The target is thioredoxin, with the sequence: MSDLVIEANSDNFGKIIEQGISLVDFWAPWCGPCKMQVPILEELAAETRDEARILKVNVDEAEDVAMKYGIQAIPTLILFKDGREVRRFVGVQSGESLANAITAQS

The starting binder is a nanobody, numbered sequentially rather than by an antibody scheme: QVQLQESGGGLVQPGGSLRLSCAASGFTFSDYTMNWVRQAPGEGREWVSSISSDGDLTYYADSVKGRFTIARDNVKNTLYLLMDSLKSDDTAVYYCAREGPNGSMLLKKEDSWGQGTQVTVSS

Predicted starting complex, target first:
Amino acid sequence: MSDLVIEANSDNFGKIIEQGISLVDFWAPWCGPCKMQVPILEELAAETRDEARILKVNVDEAEDVAMKYGIQAIPTLILFKDGREVRRFVGVQSGESLANAITAQS
Amino acid sequence: QVQLQESGGGLVQPGGSLRLSCAASGFTFSDYTMNWVRQAPGEGREWVSSISSDGDLTYYADSVKGRFTIARDNVKNTLYLLMDSLKSDDTAVYYCAREGPNGSMLLKKEDSWGQGTQVTVSS
Repeated sequence: MSDLVIEANSDNFGKIIEQGISLVDFWAPWCGPCKMQVPILEELAAETRDEARILKVNVDEAEDVAMKYGIQAIPTLILFKDGREVRRFVGVQSGESLANAITAQS
Repeated sequence: QVQLQESGGGLVQPGGSLRLSCAASGFTFSDYTMNWVRQAPGEGREWVSSISSDGDLTYYADSVKGRFTIARDNVKNTLYLLMDSLKSDDTAVYYCAREGPNGSMLLKKEDSWGQGTQVTVSS
């Protein structure tokens, strides 16, 4: 996994999303569509390096975080600005769609 | 009510073959991407394979590519997994699962997963 996409868990999630723009990918190893999302996010992280942080959260390992945000289907991507959810996407998303959403928050 | 029932598992020697089936009811089977997921003893769940609603697109985990074939019969509402060249690492409970919203997968098993069928590969 690229070091540009940040692995987040119950311990560090809140701190990372607290300030700035963060796009969070909720995923699991058993989720085929989630694997299709990975290369899209790696490219996006490189393109948005100075605008936003791209995170992934394994819902099997961070059940409390998944429950807090009501995750029922994966992949689900949530865009945060300064710790507040501003947009939510369910299912695999194009890099263009995600980049546009990030830019709209800048 | 989504209902999925897997069958065809069993004990097989390394190098052997099995054909798993998943009978579907309670939804329009031909509208949905379908998935196989497995869980080995003491491990988390692992995606195995997916097939698009019309059967035209198939996807495989690297660990099974070239050995497993996913197929569907939209007339019989049945999903299949043809497993060849089985290895001990393939020992697991195999589940079929229906696609969730927008090409996602649902987290809760009772909403879109079967009960599973055991595959055991040993000498």

All structures here are predicted, and every verdict on binding is computed from them rather than measured.

As long as N102→I is included, the binder is predicted to fall far short of the starting design. In the binder's CDR3 loop, N102 only brushes target V90, G91 and V92, whereas isoleucine settles against V90. Elsewhere, binder E99 gains contact with target P33 and binder G103 gains a backbone hydrogen bond to target V92, but the salt bridge from framework R45 to target D60 disappears. That loss may outweigh the gains, and the starting design remains the running best.

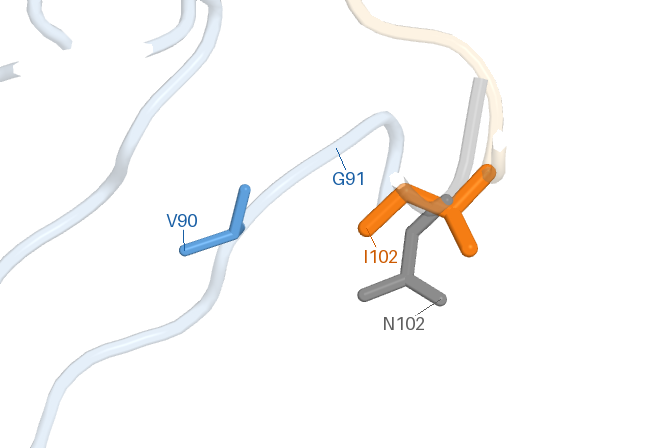
N102→I is shown with the old side chain in gray, the new one in orange, and target V90 and G91 in blue. The close-ups each come from a single predicted structure, whose polar contacts are dashed; some don't hold up in repeat predictions, and the text doesn't count them.

When binding is modelled for the S104→T/M105→G/L107→N variant, the result is a heavy loss relative to the running best. Beforehand, in CDR3, S104 skims the target, M105 lies against target W30, C31 and P33, and L107 against target W30, I71, Q72 and I74. The variant cannot be placed reliably, so its contacts are unknown. Removing two large hydrophobic side chains is a plausible cause, though no single mutation can be blamed.

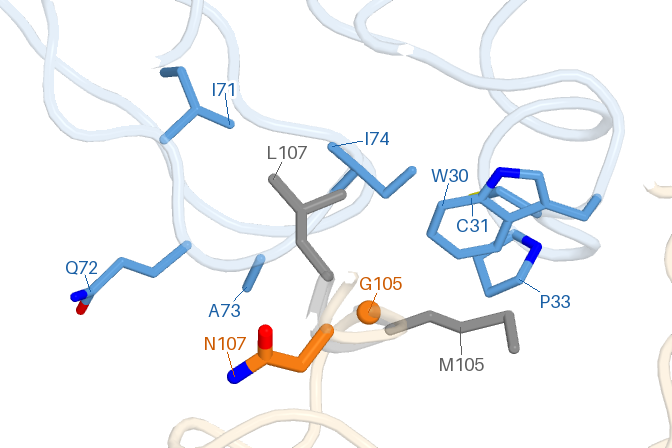
M105→G and L107→N are shown with target W30, C31, P33 and I71 to I74.

The T33→P variant is expected to leave this binder far better able to bind the target. Neither threonine nor proline at this CDR1 position keeps contact with thioredoxin. The gains appear elsewhere: framework V37 meets target W30, binder E99 meets target P33, and binder G103 forms a backbone hydrogen bond with target V92. Proline restricts the backbone and may help position the neighboring CDR3. This design becomes the running best.

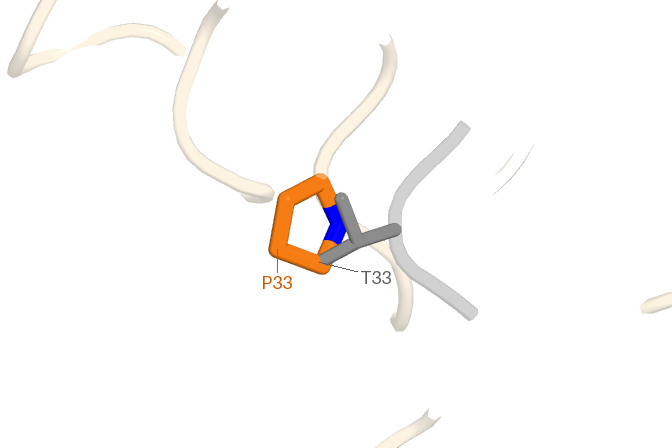
T33→P is shown with no target residue near enough to draw.

For G103→L, predicted binding to the target is lower. This CDR3 residue keeps its backbone hydrogen bond to target V92, and leucine adds packing against the same valine, so the contacts do not explain the decline. The loop may need a shape that glycine adopts more easily. Glycine stays.

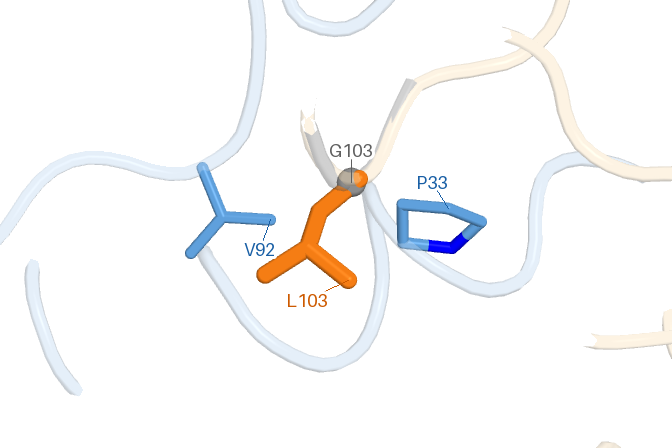
G103→L is shown beside target P33 and V92.

No appreciable effect on affinity is expected from E99→V. Glutamate and valine both rest against target P33, which suggests that this CDR3 position offers the proline ring a hydrocarbon surface and does not need a charge. The running best keeps E99.

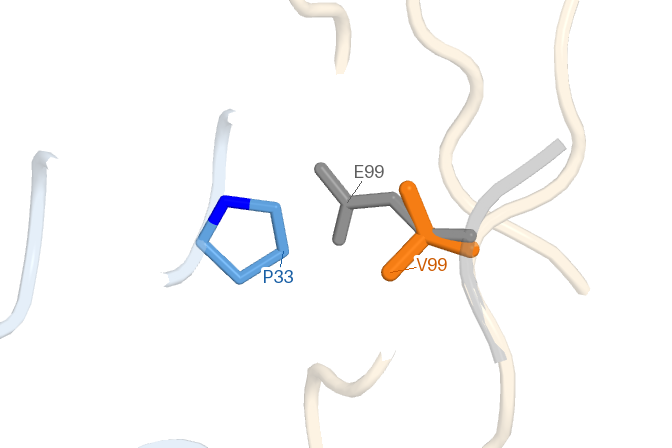
E99→V is shown beside target P33.

Carrying E99→D, the nanobody is predicted to be a weaker binder than the running best. Aspartate still touches target P33, so no missing contact accounts for the result. Its shorter side chain may bring charge too near a spot where glutamate and valine supply nonpolar carbon. The mutation is dropped.

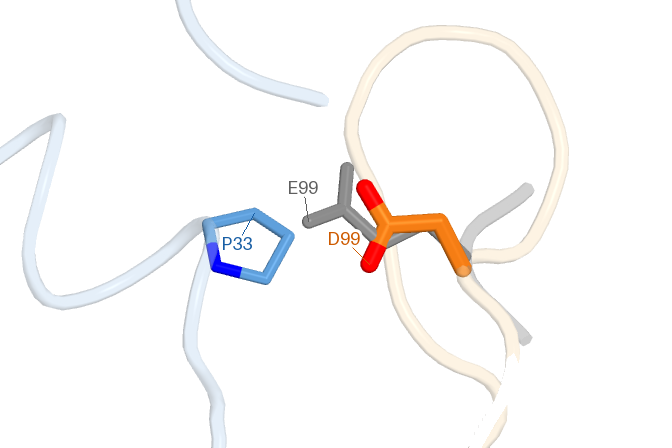
E99→D is shown next to target P33.

With N102→D included, the binder is expected to outbind the running best. Binder N102, which now hydrogen-bonds to the backbone of target V90, gives way to an aspartate whose own backbone bonds to that of target V92. The two side chains are nearly the same size, so the benefit may come from a small shift in how the loop lines up with the target. D102 is carried forward alongside T33→P.

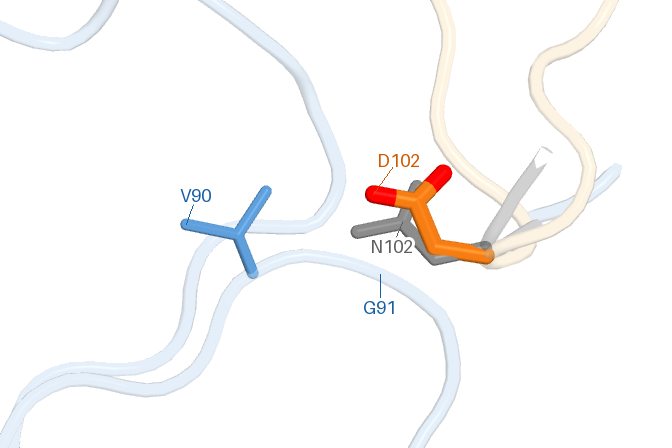
N102→D is shown with target V90 and G91.

Computed binding for the L107→S variant shows a large loss relative to the running best. Leucine covers target W30, I71, Q72 and I74. Serine keeps the backbone bond to Q72 and adds hydrogen bonds to the backbones of I71 and Q72, but its packing shrinks to Q72 alone. Binder D102 also loses its bond to target V92. The new polar contacts apparently cannot replace the buried hydrophobic surface, and leucine is retained.

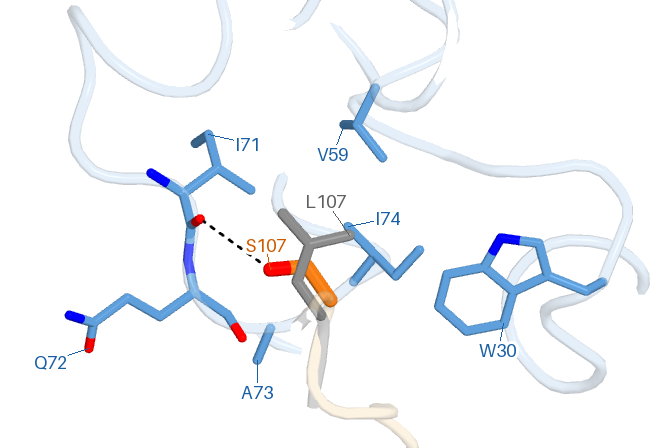
L107→S is shown among target W30, V59 and I71 to I74.

The L57→T variant is predicted to leave this binder about as able to bind the target as before. Neither residue at this CDR2 position has a lasting contact with thioredoxin, which probably explains the tolerance. The running best is unchanged.

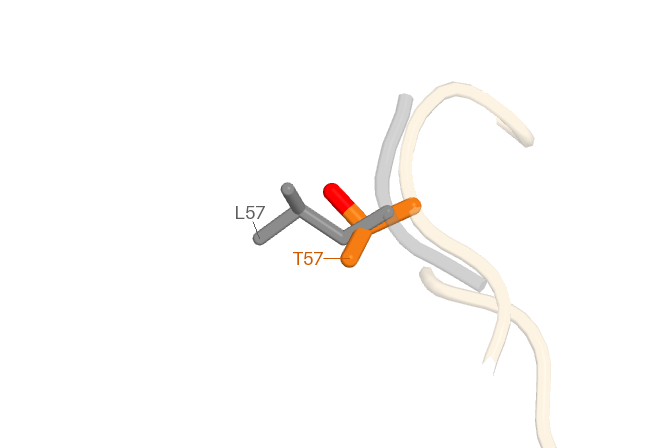
L57→T is shown without target residues, as none lies close enough.

For E99→D, now in the design containing D102, modelled binding is much lower. Contact with target P33 persists, but the backbone bond between binder D102 and target V92 is lost. Shortening residue 99 may therefore disturb CDR3 further along the loop. Glutamate stays.

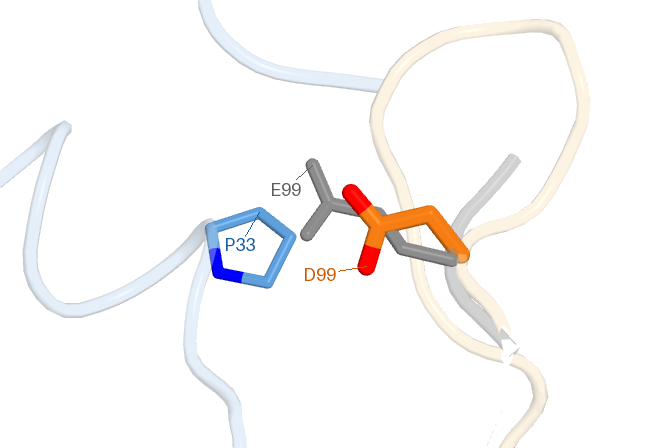
E99→D is drawn with target P33.

The predicted effect of G100→N/D102→N/L106→S on affinity is beneficial. All three mutations lie in CDR3. Position 100 has no stable target contact before or after, and position 106 only grazes target W30, Q72 and A73 as either residue. Restoring N102 trades the backbone bond to target V92 for faint contact with V90, G91 and V92. These contacts do not explain the gain, and no mutation can be credited alone. All three pass into the new running best.

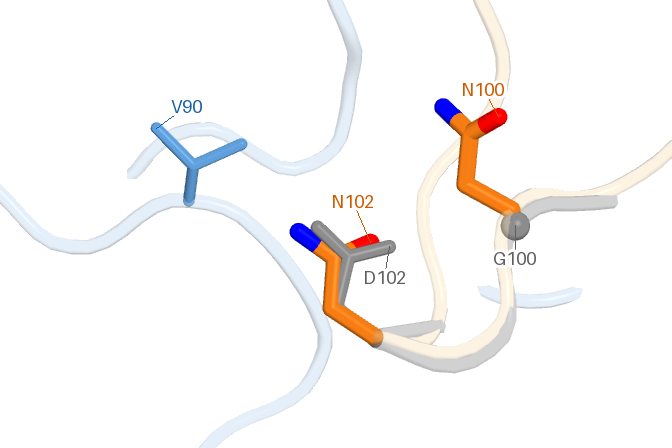
D102→N and G100→N are shown with target V90.

Carrying E99→D/N102→E/S104→G, the nanobody is expected to bind far more weakly than the running best. Binder residue 99 now hardly reaches target P33, residue 102 brushes only target V90, and residue 104 gives up its light contact with target A73 and V90. Framework W47 also loses target M36, and binder G103 loses its bond to target V92. The interface seems to loosen broadly, though the individual effects cannot be separated. The design is set aside.

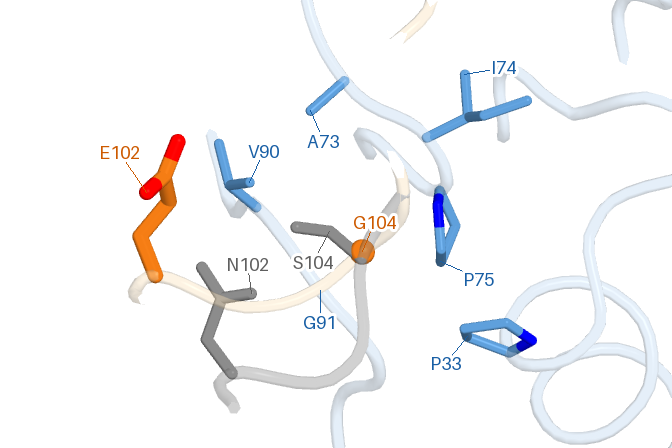
S104→G and N102→E are shown with target P33, A73 to P75, V90 and G91.

With P101→L included, the binder is predicted to track the running best closely. Neither side chain engages the target consistently, and CDR3 apparently does not depend on proline's rigidity here. P101 is kept.

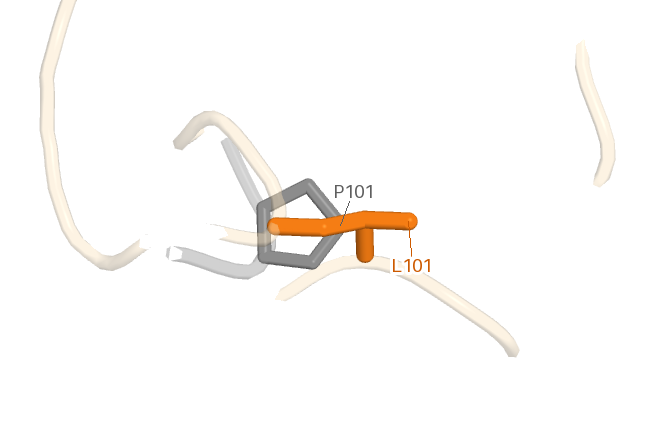
P101→L is shown with no target residue within drawing range.

Modelled binding for the L107→I variant comes out roughly level with the running best. Isoleucine keeps the backbone bond to target Q72 and the packing against Q72 and I74, while exchanging target W30 and I71 for A73. Set beside the serine result, this suggests that hydrophobic bulk matters more here than exact shape. Leucine remains.

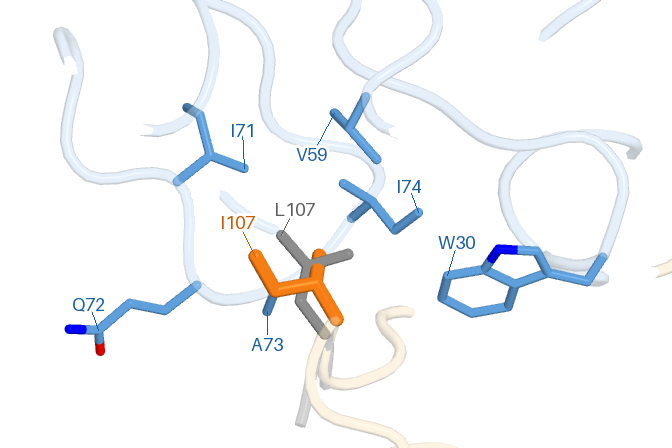
L107→I is shown among target W30, V59 and I71 to I74.

The E99→D variant of the design containing N100 and S106 is predicted to be less able to bind the target. Aspartate again keeps contact with target P33, but this time the salt bridge between binder R45 and target D60 breaks. A penalty in three backgrounds, with differing changes elsewhere, points to aspartate itself as a poor fit. It is not adopted.

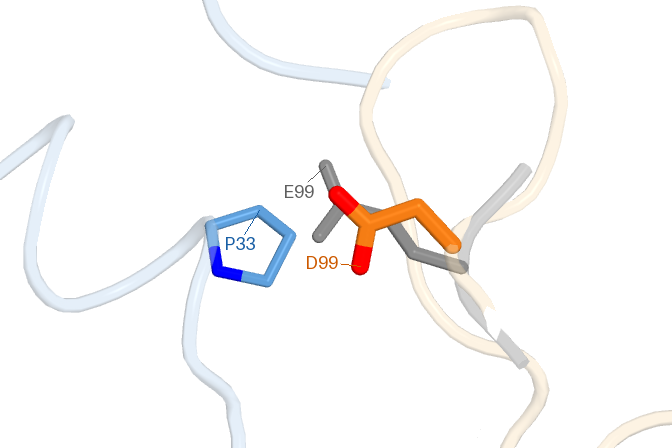
E99→D is shown alongside target P33.

For S104→Y, computed binding is essentially steady. Serine lightly touches target P33, A73, I74, P75, V90 and G91, whereas tyrosine sits more firmly against A73, V90 and G91. There seems to be room for a ring, but the added packing brings no clear benefit, and S104 stays.

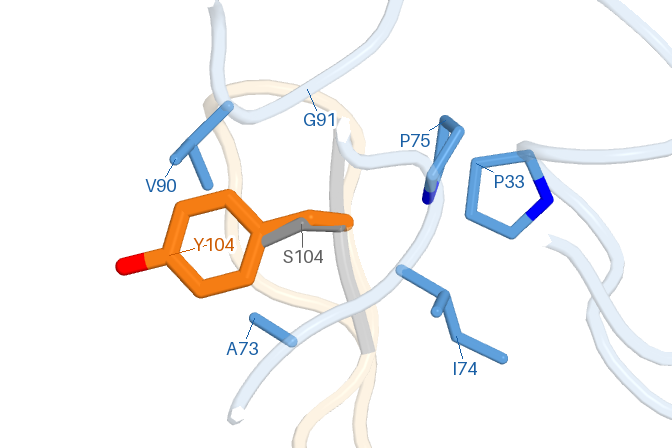
S104→Y is shown with target P33, A73 to P75, V90 and G91.

The expected effect of E99→K/N102→V/L107→T on affinity is severely detrimental. In the running best, these positions respectively meet target P33, brush target V90 to V92, and cover the patch around target W30 and I74. No trustworthy bound arrangement emerges for the variant. Reversed charge at 99, lost polarity at 102 and reduced hydrophobic bulk at 107 could each contribute, and none is carried forward.

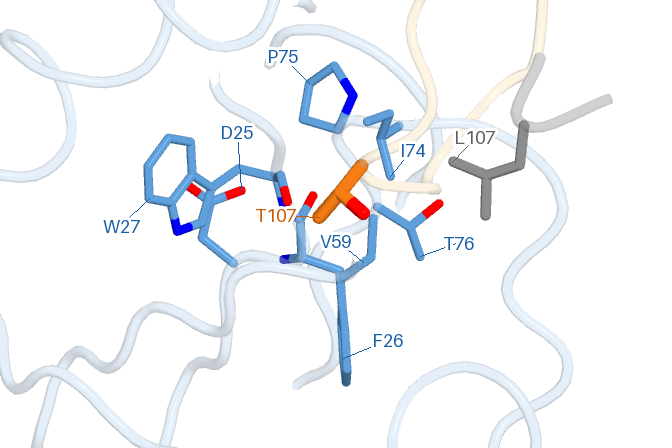
L107→T is shown with the variant laid onto the earlier design's pose, near target D25 to W27, V59 and I74 to T76.

The best design overall carries T33→P/G100→N/L106→S and is predicted to bind far better than the start, with a confidently modelled interface. Its sequence is: QVQLQESGGGLVQPGGSLRLSCAASGFTFSDYPMNWVRQAPGEGREWVSSISSDGDLTYYADSVKGRFTIARDNVKNTLYLLMDSLKSDDTAVYYCARENPNGSMSLKKEDSWGQGTQVTVSS

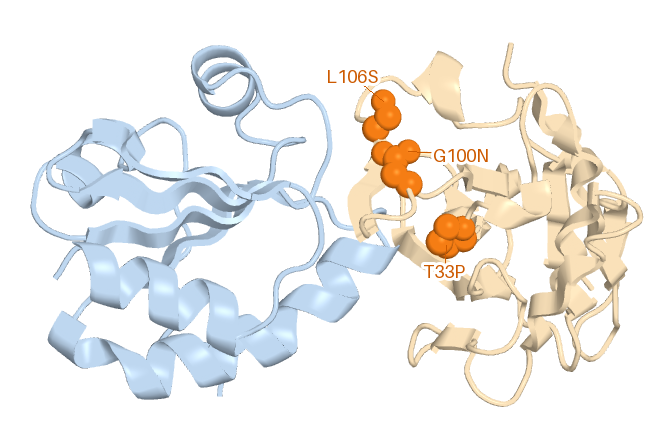
The whole final complex is shown with the target in pale blue, the binder in pale orange, and side chains that differ from the start as orange spheres.

The predictions favor a binder that surrounds target W30 with nonpolar surface, supplied by framework V37, R45, W47 and W113 and by CDR3 M105 and L107. Binder W47 and Y59 cover target M36, while R45 also pairs with target D60. Backbone hydrogen bonds join binder W47, G103, M105 and L107 to target P29, V92, I74 and Q72, respectively.

On the binder, the predictions favor leucine or isoleucine at 107, glycine at 103, glutamate or valine at 99, and asparagine or aspartate at 102. M105 looks worth keeping for its contacts, although it is never changed alone. Residues with little or no target contact matter too: proline is favored at 33, as are N100 and S106 in combination, while positions 57, 101 and 104 tolerate the single mutations tried. The changes to avoid are aspartate at 99, isoleucine at 102, leucine at 103 and a small polar residue at 107, even where they add contacts.